Editing a nanobody against a C39 family peptidase

This site on a C39 family peptidase from Acidobacteriota mixes aromatic side chains with acidic loops. A binder must cover greasy surface while leaving nearby carboxylates with water or polar partners. Ours is a nanobody, whose three binding loops are CDR1, CDR2 and CDR3. All structures here are computer models, and the effects on binding are predicted from them, not measured.

Target sequence: MPITTIQNVPLLPQPTDGVCWMKSAQMVYQWSQTSGNKGMKDPMSDSGFKTRYENNGDWWAGHNGILARTFNMKTHSSLSMDYDSLNKFMTKHGPVWTGLKKNWGGHNHGHVVVICGVADTGVLIHDPEPMNKGTAMWLTWDQINKAIKGITDADFQFLTAV

Starting nanobody: QVQLQESGGGLVQAGGSLRLSCAASGRNAEPPVMGWYRQAPGKERELVATILYLGNTKYADSVRGRFTIARDNAKNTVYLQMNSLNPEDTAVYYCNARRFSFGRGGDYDYWGQGTQVTVSS

A model of the two together, with the target as the first chain:
């Protein structure tokens, strides 16, 4: 199966440890601007969320609809983590703001990353962690499926610009 | 920390109704998920209903159509309207508030003290 990567998704590191949700939204936003999509709003243009970001304010799985409404993003409550489902999904919707339980690399906490590629063996993510660096890496299907299943109580687990 | 204050339990005849209330208070008292669980004598605690901040609900099959969960986000209060009660609904009802955090504020899972509901035949 071919490797599919979405072009022009930046890797934006978080400057503080509470703001992965905002940096991941900014990655999707910047992609939307280079793809000609004009619908998504700049997450930093909302003064409340900008202030929250600047104060290292965190976010919660049950409130993702508020982010989507404010940033004019599309909401999705489920997405099967396999090549065919994800390839079709990303072809239609672009990179995916993804809430999950980060449980690789010695971590065990709620987190937000951007899924921006798919291959036979798994997914490419842009992760705002570690601070001031971020990570672009491939996760296996087992890794991403375990992480996706680790989130609880999300209203919408996946957000997209389109 | 979130504190949960339950009210509205009591004794009611079969076919009757009760309305439970649970107010959440304390720092960060805007729980993303609130709900009701119940525990009958000799049984494990079971889900009755949950409601997300934006209104999405879930119900146990045994109460669907008879019970309604609602929340008032301005008051951080969740309600359980219980209609057509039968003796099998007899239990201690517990309020629950939960959060799954993406940041350093952390997760929580808090429970109320419980309120007894007794349905006589």
């Amino acid at each position: 199966m071919p490797i599919t990567t979405i072009q022009n998704v930046p890797l934006l590191p978080q400057p503080t440890d509470g703001v992965c949700w905002m940096k991941s939204a900014q990655m999707v936003y910047q992609w939307s601007q280079t793809s000609g999509n004009k619908g998504m709003k700049d997450p930093m243009s909302d003064s409340g969320f900008k202030t929250r970001y600047e104060n290292n304010g965190d976010w919660w799985a049950g409130h993702n609809g508020i982010l989507a409404r404010t940033f004019n993003m599309k909401t999705h409550s489920s997405l099967s983590m396999d090549y065919d489902s994800l390839n079709k999904f990303m072809t239609k919707h672009g990179p995916v703001w993804t809430g999950l339980k980060k449980n690789w690399g010695g971590h065990n906490h709620g987190h937000v990353v951007v899924i921006c590629g798919v291959a036979d063996t798994g997914v490419l993510i842009h992760d705002p962690e570690p601070m001031n660096k971020g990570t672009a890496m491939w996760l296996t299907w087992d890794q991403i499926n375990k992480a996706i299943k680790g989130i609880t109580d999300a209203d919408f687990q996946f957000l997209t610009a389109v | 920390q979130v504190q949960l204050q339950e009210s509205g339990g009591g004794l009611v005849q079969a076919g009757g109704s009760l309305r439970l209330s649970c107010a959440a208070s304390g720092r960060n008292a805007e729980p993303p998920v609130m709900g009701w669980y119940r525990q009958a004598p000799g049984k494990e605690r079971e889900l009755v209903a949950t409601i997300l901040y934006l209104g999405n609900t879930k119900y146990a099959d045994s109460v669907r159509g008879r019970f309604t969960i609602a929340r008032d986000n301005a008051k951080n209060t969740v309600y359980l309207q219980m209609n057509s009660l039968n003796p099998e609904d007899t239990a201690v009802y517990y309020c629950n508030a939960r959060r799954f955090s993406f940041g350093r504020g952390g997760d929580y899972d808090y429970w109320g003290q419980g309120t007894q509901v007794t349905v006589s035949s």

Numbering runs sequentially along each chain, without an antibody numbering scheme. Edits are always to the nanobody, and each mutant is built on, and compared with, the best design so far.

1. Q: What happens when we change arginine 99 to tryptophan and phenylalanine 102 to threonine, both in CDR3?

A: The modelled interaction gets weaker, so the starting design stays. Position 99 touches target Trp60 either way. Phe102 fills a pocket whose lining includes target Trp59, Trp97, Val112 and Ile151. Threonine adds hydrogen bonds but loses much of that lining, probably a poor trade in a hydrophobic cavity. The salt bridge from nanobody Arg98 to target Asp153 also disappears.

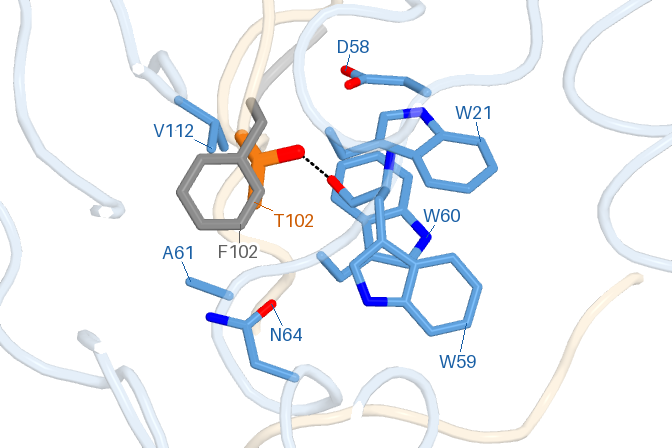
Phenylalanine 102 to threonine near target Trp59, Trp60 and Val112, with the old side chain gray, the new one orange and target residues blue. Each close-up shows one of several predicted models, with close polar atoms joined by dashes; some don't hold up in repeat predictions, and the text doesn't count them.

2. Q: How does the nanobody respond to valine 33 to arginine in CDR1 and glycine 106 to asparagine in CDR3?

A: Predicted binding is essentially unchanged, and neither edit is kept. Arg33 adds a salt bridge to target Asp153, which valine simply rests against. Position 106 only grazes target Asp58 in both designs. Nanobody Phe100 and Phe102 lose contact with target Thr152 and Asn64, respectively, which may offset the new charge pair.

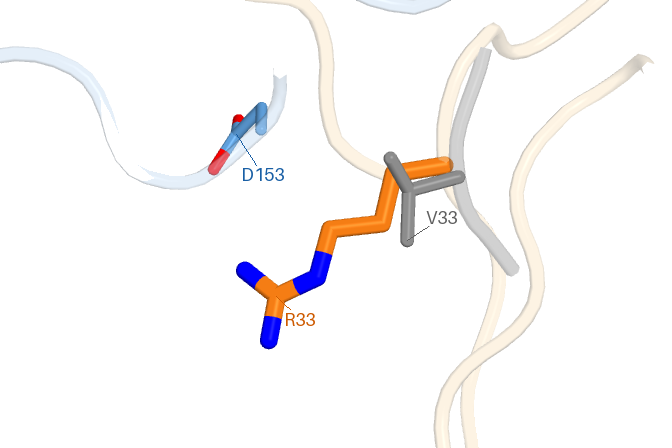
Valine 33 to arginine beside target Asp153.

3. Q: What follows from serine 101 to glutamine with phenylalanine 102 to tryptophan?

A: The pair is predicted to be very harmful and is dropped. The mutant cannot be placed reliably on the target, so its contacts are unknown. In the starting design, Ser101 hydrogen-bonds to target Asp58 next to the pocket holding Phe102. Enlarging both CDR3 residues may overcrowd this region.

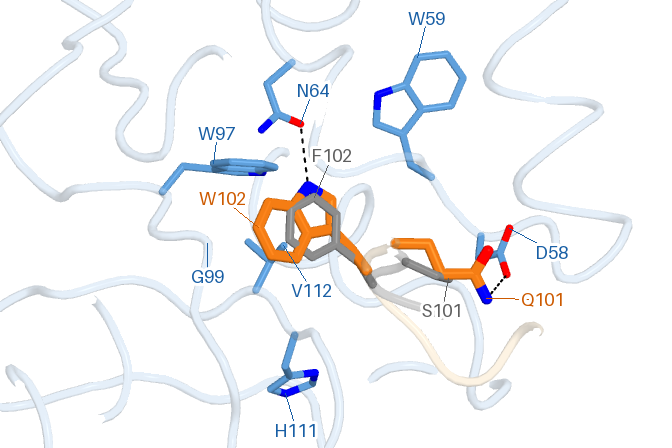
Serine 101 to glutamine and phenylalanine 102 to tryptophan, with target Asp58, Trp59, Trp97 and Val112.

4. Q: What about leucine 52 to phenylalanine in CDR2 and arginine 104 to lysine in CDR3?

A: Predicted binding is improved, and this mutant becomes the best design so far. Leucine meets only target Asp155, whereas the broader ring also covers Gly62, Asp153 and Ala154. Lys104 still lies against target Asp17, losing the salt bridge but gaining a backbone hydrogen bond to target Asp58. The wider coverage at 52 is a plausible cause, though the edits are not tested separately.

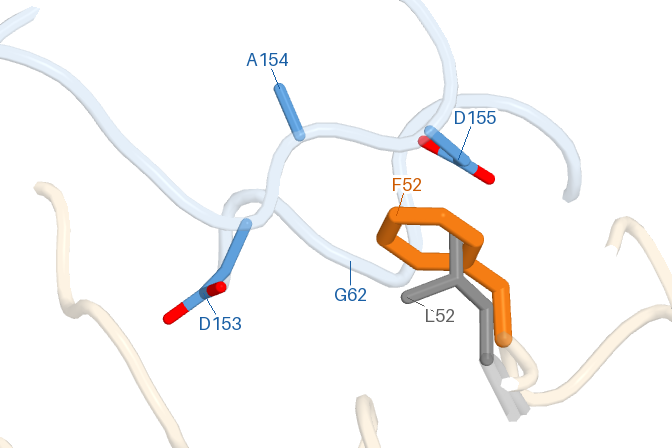
Leucine 52 to phenylalanine among target Gly62, Asp153, Ala154 and Asp155.

5. Q: Where do leucine 54 to asparagine in CDR2 and glycine 103 to glutamine in CDR3 take us?

A: They give a weaker modelled interaction and are set aside. Leu54 lies against a target helix at Gly65, Ile66 and Arg69, a patch that polar asparagine abandons. Gln103 reaches target Gly18 and Asp58, which glycine only skims. Meanwhile nanobody Lys104 shifts from target Asp17 to His109, and nanobody Gly105 loses its backbone hydrogen bond to target Asp58.

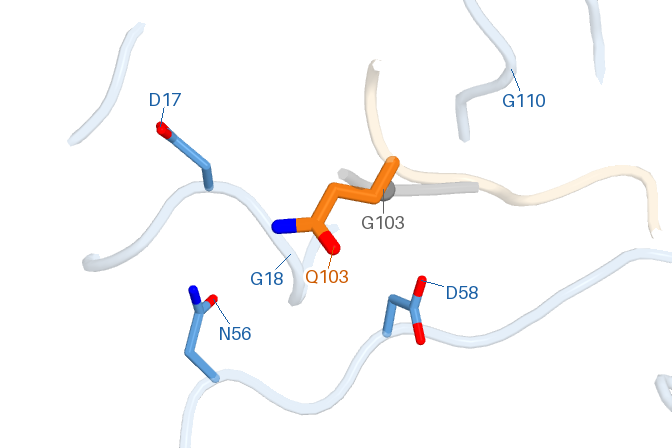
Glycine 103 to glutamine near target Asp17, Gly18 and Asp58.

6. Q: What is the effect of phenylalanine 52 to proline and glycine 103 to serine?

A: Predicted binding is reduced, so both are discarded. Proline makes no lasting contact with the target, giving up the patch covered by the ring. Ser103 gains a hydrogen bond to target Asp58, but nanobody Gly105 loses its own. Exchanging one bond for another seems unlikely to repay the lost packing.

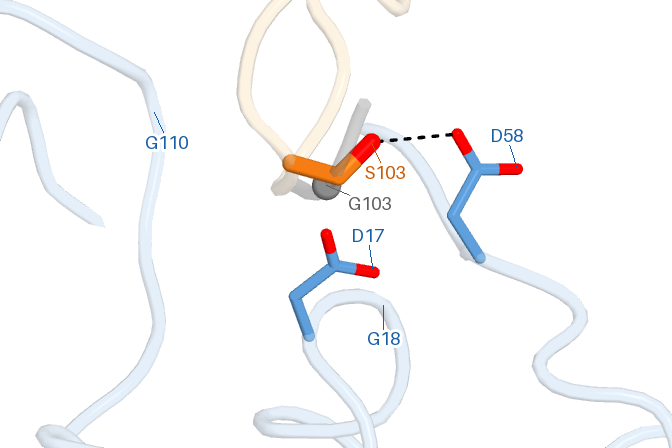
Glycine 103 to serine near target Asp17, Gly18 and Asp58.

7. Q: How do proline 32 to serine in CDR1 and glycine 103 to phenylalanine fare?

A: Together they are predicted to be harmless but no help, and the best design so far stands. Pro32 touches target Trp60, Gly62 and His63; serine gives up Trp60 but hydrogen-bonds to His63. Phe103 spreads over target Asp17, Gly18 and Asp58, while nanobody Lys104 and Gly105 change contacts as in mutant 5. Gains and losses appear to balance.

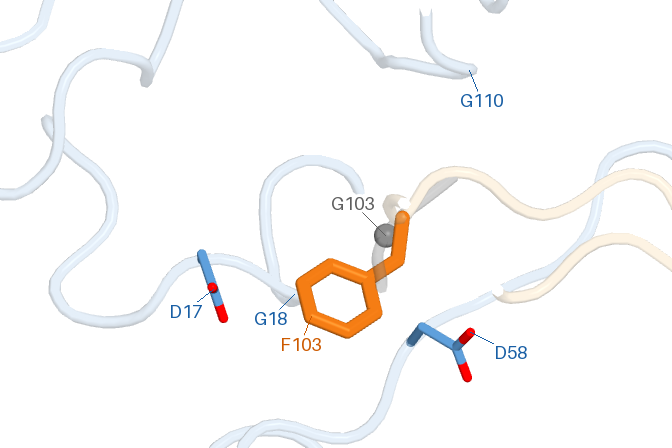
Glycine 103 to phenylalanine with target Asp17, Gly18 and Asp58.

8. Q: What if we change valine 33 to leucine and, in CDR3, arginine 98 to asparagine?

A: The modelled interaction weakens, and we keep neither. Leucine rests on target Asp153 much as valine does. Short, neutral Asn98 hardly reaches that aspartate, and arginine's salt bridge is gone. Leaving the carboxylate without its positive partner is the likelier cost.

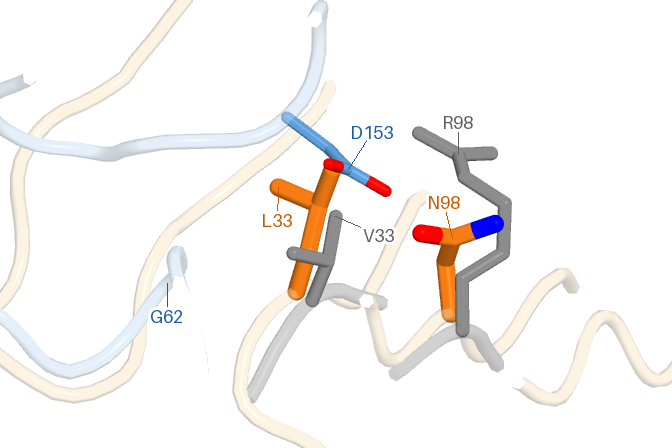
Valine 33 to leucine and arginine 98 to asparagine near target Gly62 and Asp153.

9. Q: What comes of leucine 54 to phenylalanine with serine 101 to glutamine?

A: Predicted binding is sharply reduced, and the mutant is dropped. Phe54 keeps target Ile66 and gains His63, but leaves Gly65 and Arg69. Gln101 preserves the hydrogen bond to target Asp58, and nanobody Lys104 even finds a salt bridge to target Glu129. These contacts do not explain so large a fall.

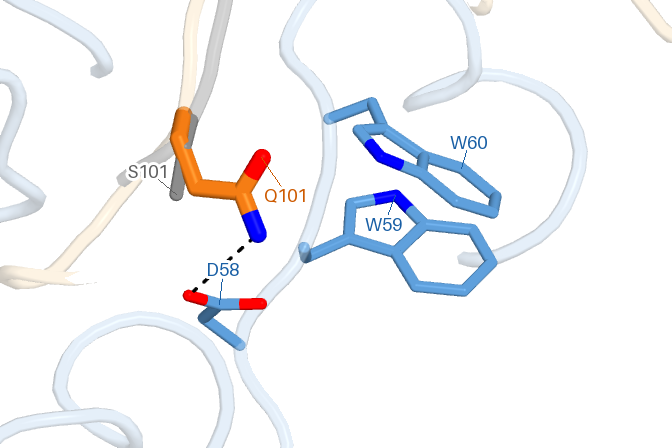
Serine 101 to glutamine beside target Asp58, Trp59 and Trp60.

10. Q: How does CDR1 take proline 32 to leucine and valine 33 to asparagine?

A: The modelled interaction gets much weaker, so the earlier residues remain. Leu32 loses proline's hold on target Trp60, Gly62 and His63. Asn33 hydrogen-bonds to the side chain and backbone of target Asp153, but nanobody Arg98 loses its salt bridge there. Nanobody Phe100 also slips off target Ala61 and Lys101, suggesting that the disturbance spreads into CDR3.

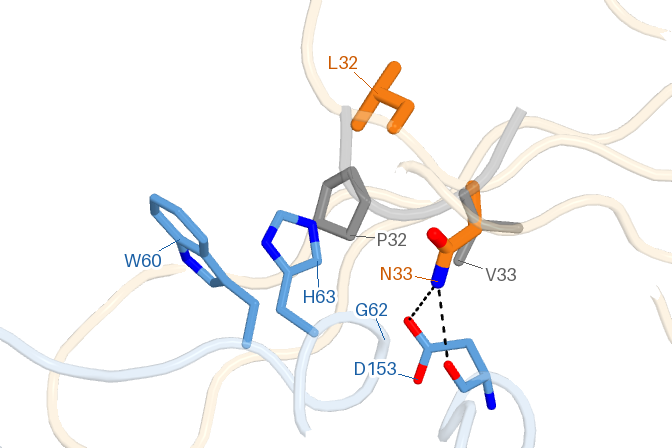
Proline 32 to leucine and valine 33 to asparagine, with target Trp60, Gly62, His63 and Asp153.

11. Q: What do arginine 98 to glutamate and serine 101 to tyrosine do?

A: This combination is predicted to be severely harmful and goes no further. No dependable bound arrangement emerges, so we can only reason from the old contacts. Glutamate would put a negative charge beside target Asp153, and tyrosine would need far more room than serine beside target Asp58.

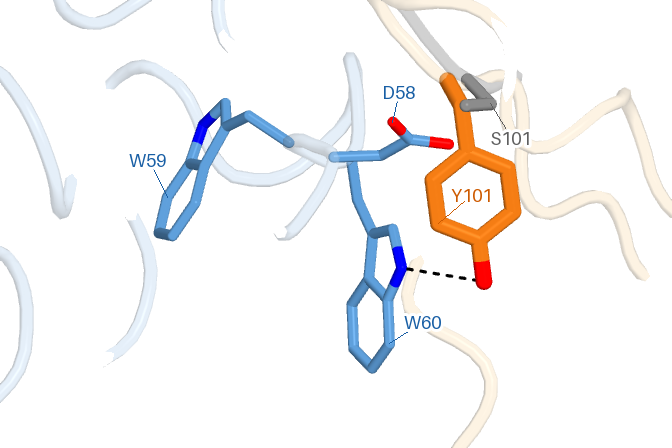
Serine 101 to tyrosine with target Asp58, Trp59 and Trp60.

12. Q: What results from valine 33 to lysine and lysine 104 to arginine?

A: The modelled interaction gets stronger, making this the best design so far. Lys33 keeps valine's contact with target Asp153, adds a salt bridge to it and hydrogen-bonds to the backbone of target Thr152. Nanobody Arg98 still lies against that aspartate. The restored Arg104 touches target Asp17 but lacks lysine's backbone bond to target Asp58, and nanobody Asn56 now meets target Phe156. Lys33 may drive the gain, but mutant 2 warns that a salt bridge here is no guarantee.

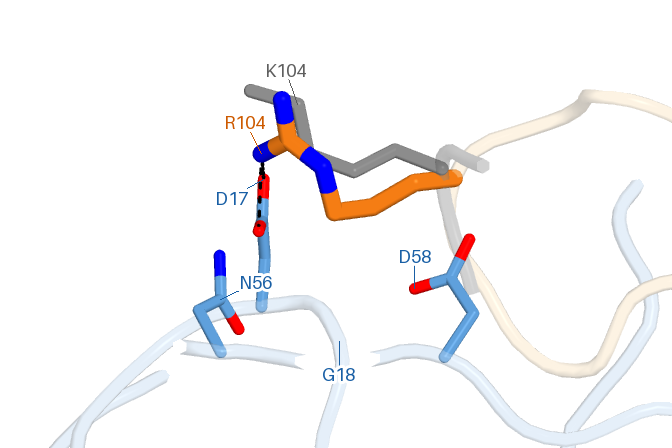
Lysine 104 to arginine near target Asp17, Gly18 and Asp58.

13. Q: What happens with leucine 54 to isoleucine and glycine 103 to proline?

A: Predicted binding is reduced, and neither edit carries forward. Isoleucine keeps target Gly65 and Arg69 but loses Ile66. Pro103 gains contact with target Gly18 and His109 and a backbone hydrogen bond to Gly110. However, nanobody Ser101 loses its bond to target Asp58, and Phe102 loses target Asn64 and Trp97. Rigid proline may pull its neighbours out of position.

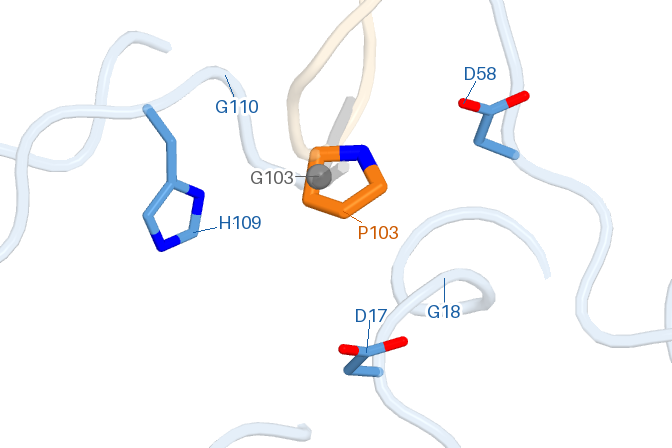
Glycine 103 to proline near target Gly18, His109 and Gly110.

14. Q: How does CDR3 respond to arginine 98 to asparagine and phenylalanine 100 to valine?

A: The pair is predicted to be harmful and is not kept. Asn98 again falls almost out of reach of target Asp153. Val100 retains the backbone hydrogen bond to target Ala61 and touches Asp153, but loses the ring's contacts with Lys101, Gly110 and Ile151. Nanobody Lys33 also loses its bond to target Thr152. Shortening both side chains probably leaves this area underfilled.

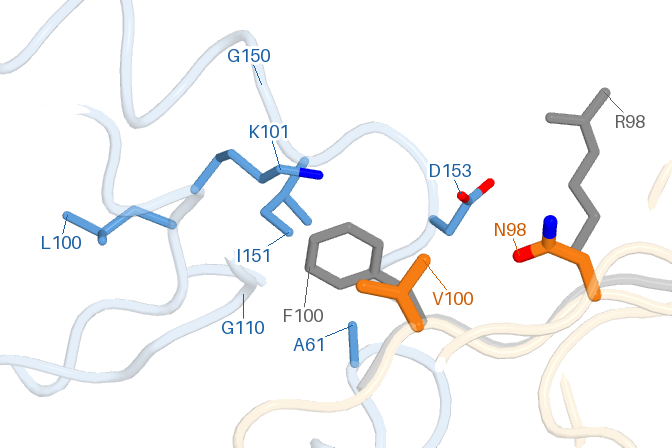
Arginine 98 to asparagine and phenylalanine 100 to valine, with target Ala61, Lys101, Ile151 and Asp153.

15. Q: What is the result of leucine 54 to lysine and arginine 98 to leucine?

A: Predicted binding is greatly reduced, and the mutant is discarded. Its placement on the target is too uncertain to read contacts from. Lysine would bring a positive charge toward target Ile66 and Arg69, while leucine would take one away from target Asp153. Either could be costly.

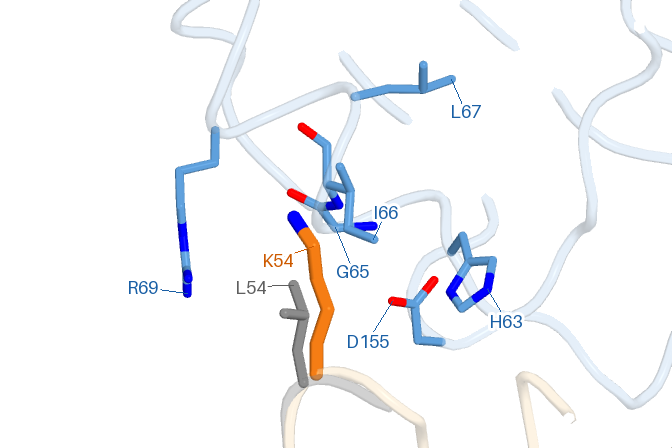
Leucine 54 to lysine, laid onto the earlier design's pose, near target Gly65, Ile66 and Arg69.

The best design overall is mutant 12, with a confidently modelled interface and better predicted binding than the start. Since position 104 returns to arginine, its net edits are valine 33 to lysine and leucine 52 to phenylalanine.

Final nanobody: QVQLQESGGGLVQAGGSLRLSCAASGRNAEPPKMGWYRQAPGKERELVATIFYLGNTKYADSVRGRFTIARDNAKNTVYLQMNSLNPEDTAVYYCNARRFSFGRGGDYDYWGQGTQVTVSS

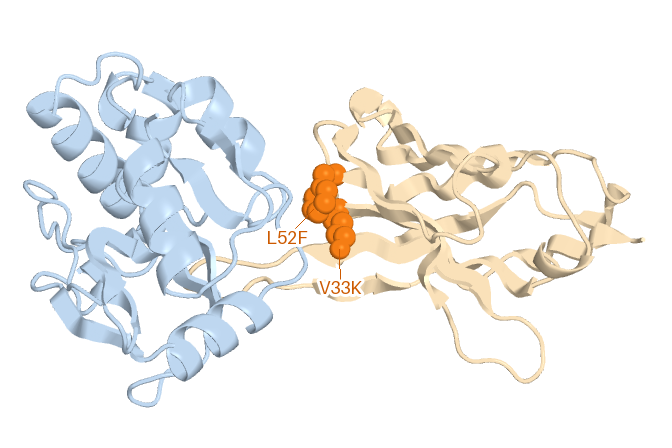
The whole final complex, with the target pale blue, the nanobody pale orange and side chains that differ from the start as orange spheres.

What does this target want? Every mutant carries paired edits, so preferences at single positions are inferences. The predictions favor a CDR3 with Phe102 in the hydrophobic pocket, Phe100 against target Lys101 and Ile151, and small, polar Ser101 bonded to target Asp58. They favor positive side chains at nanobody positions 33 and 98 facing target Asp153, and accept arginine or lysine at 104 near target Asp17. In CDR2, they favor a broad ring at 52 and leucine at 54 against the helix. Nanobody Pro32 and Gly103 are reasonable defaults, although serine and phenylalanine there are tolerated together.

The predictions argue against enlarging Ser101, resizing Phe102, shrinking Phe100, replacing Arg98 or Leu54, and giving up hydrophobic packing for an extra hydrogen bond.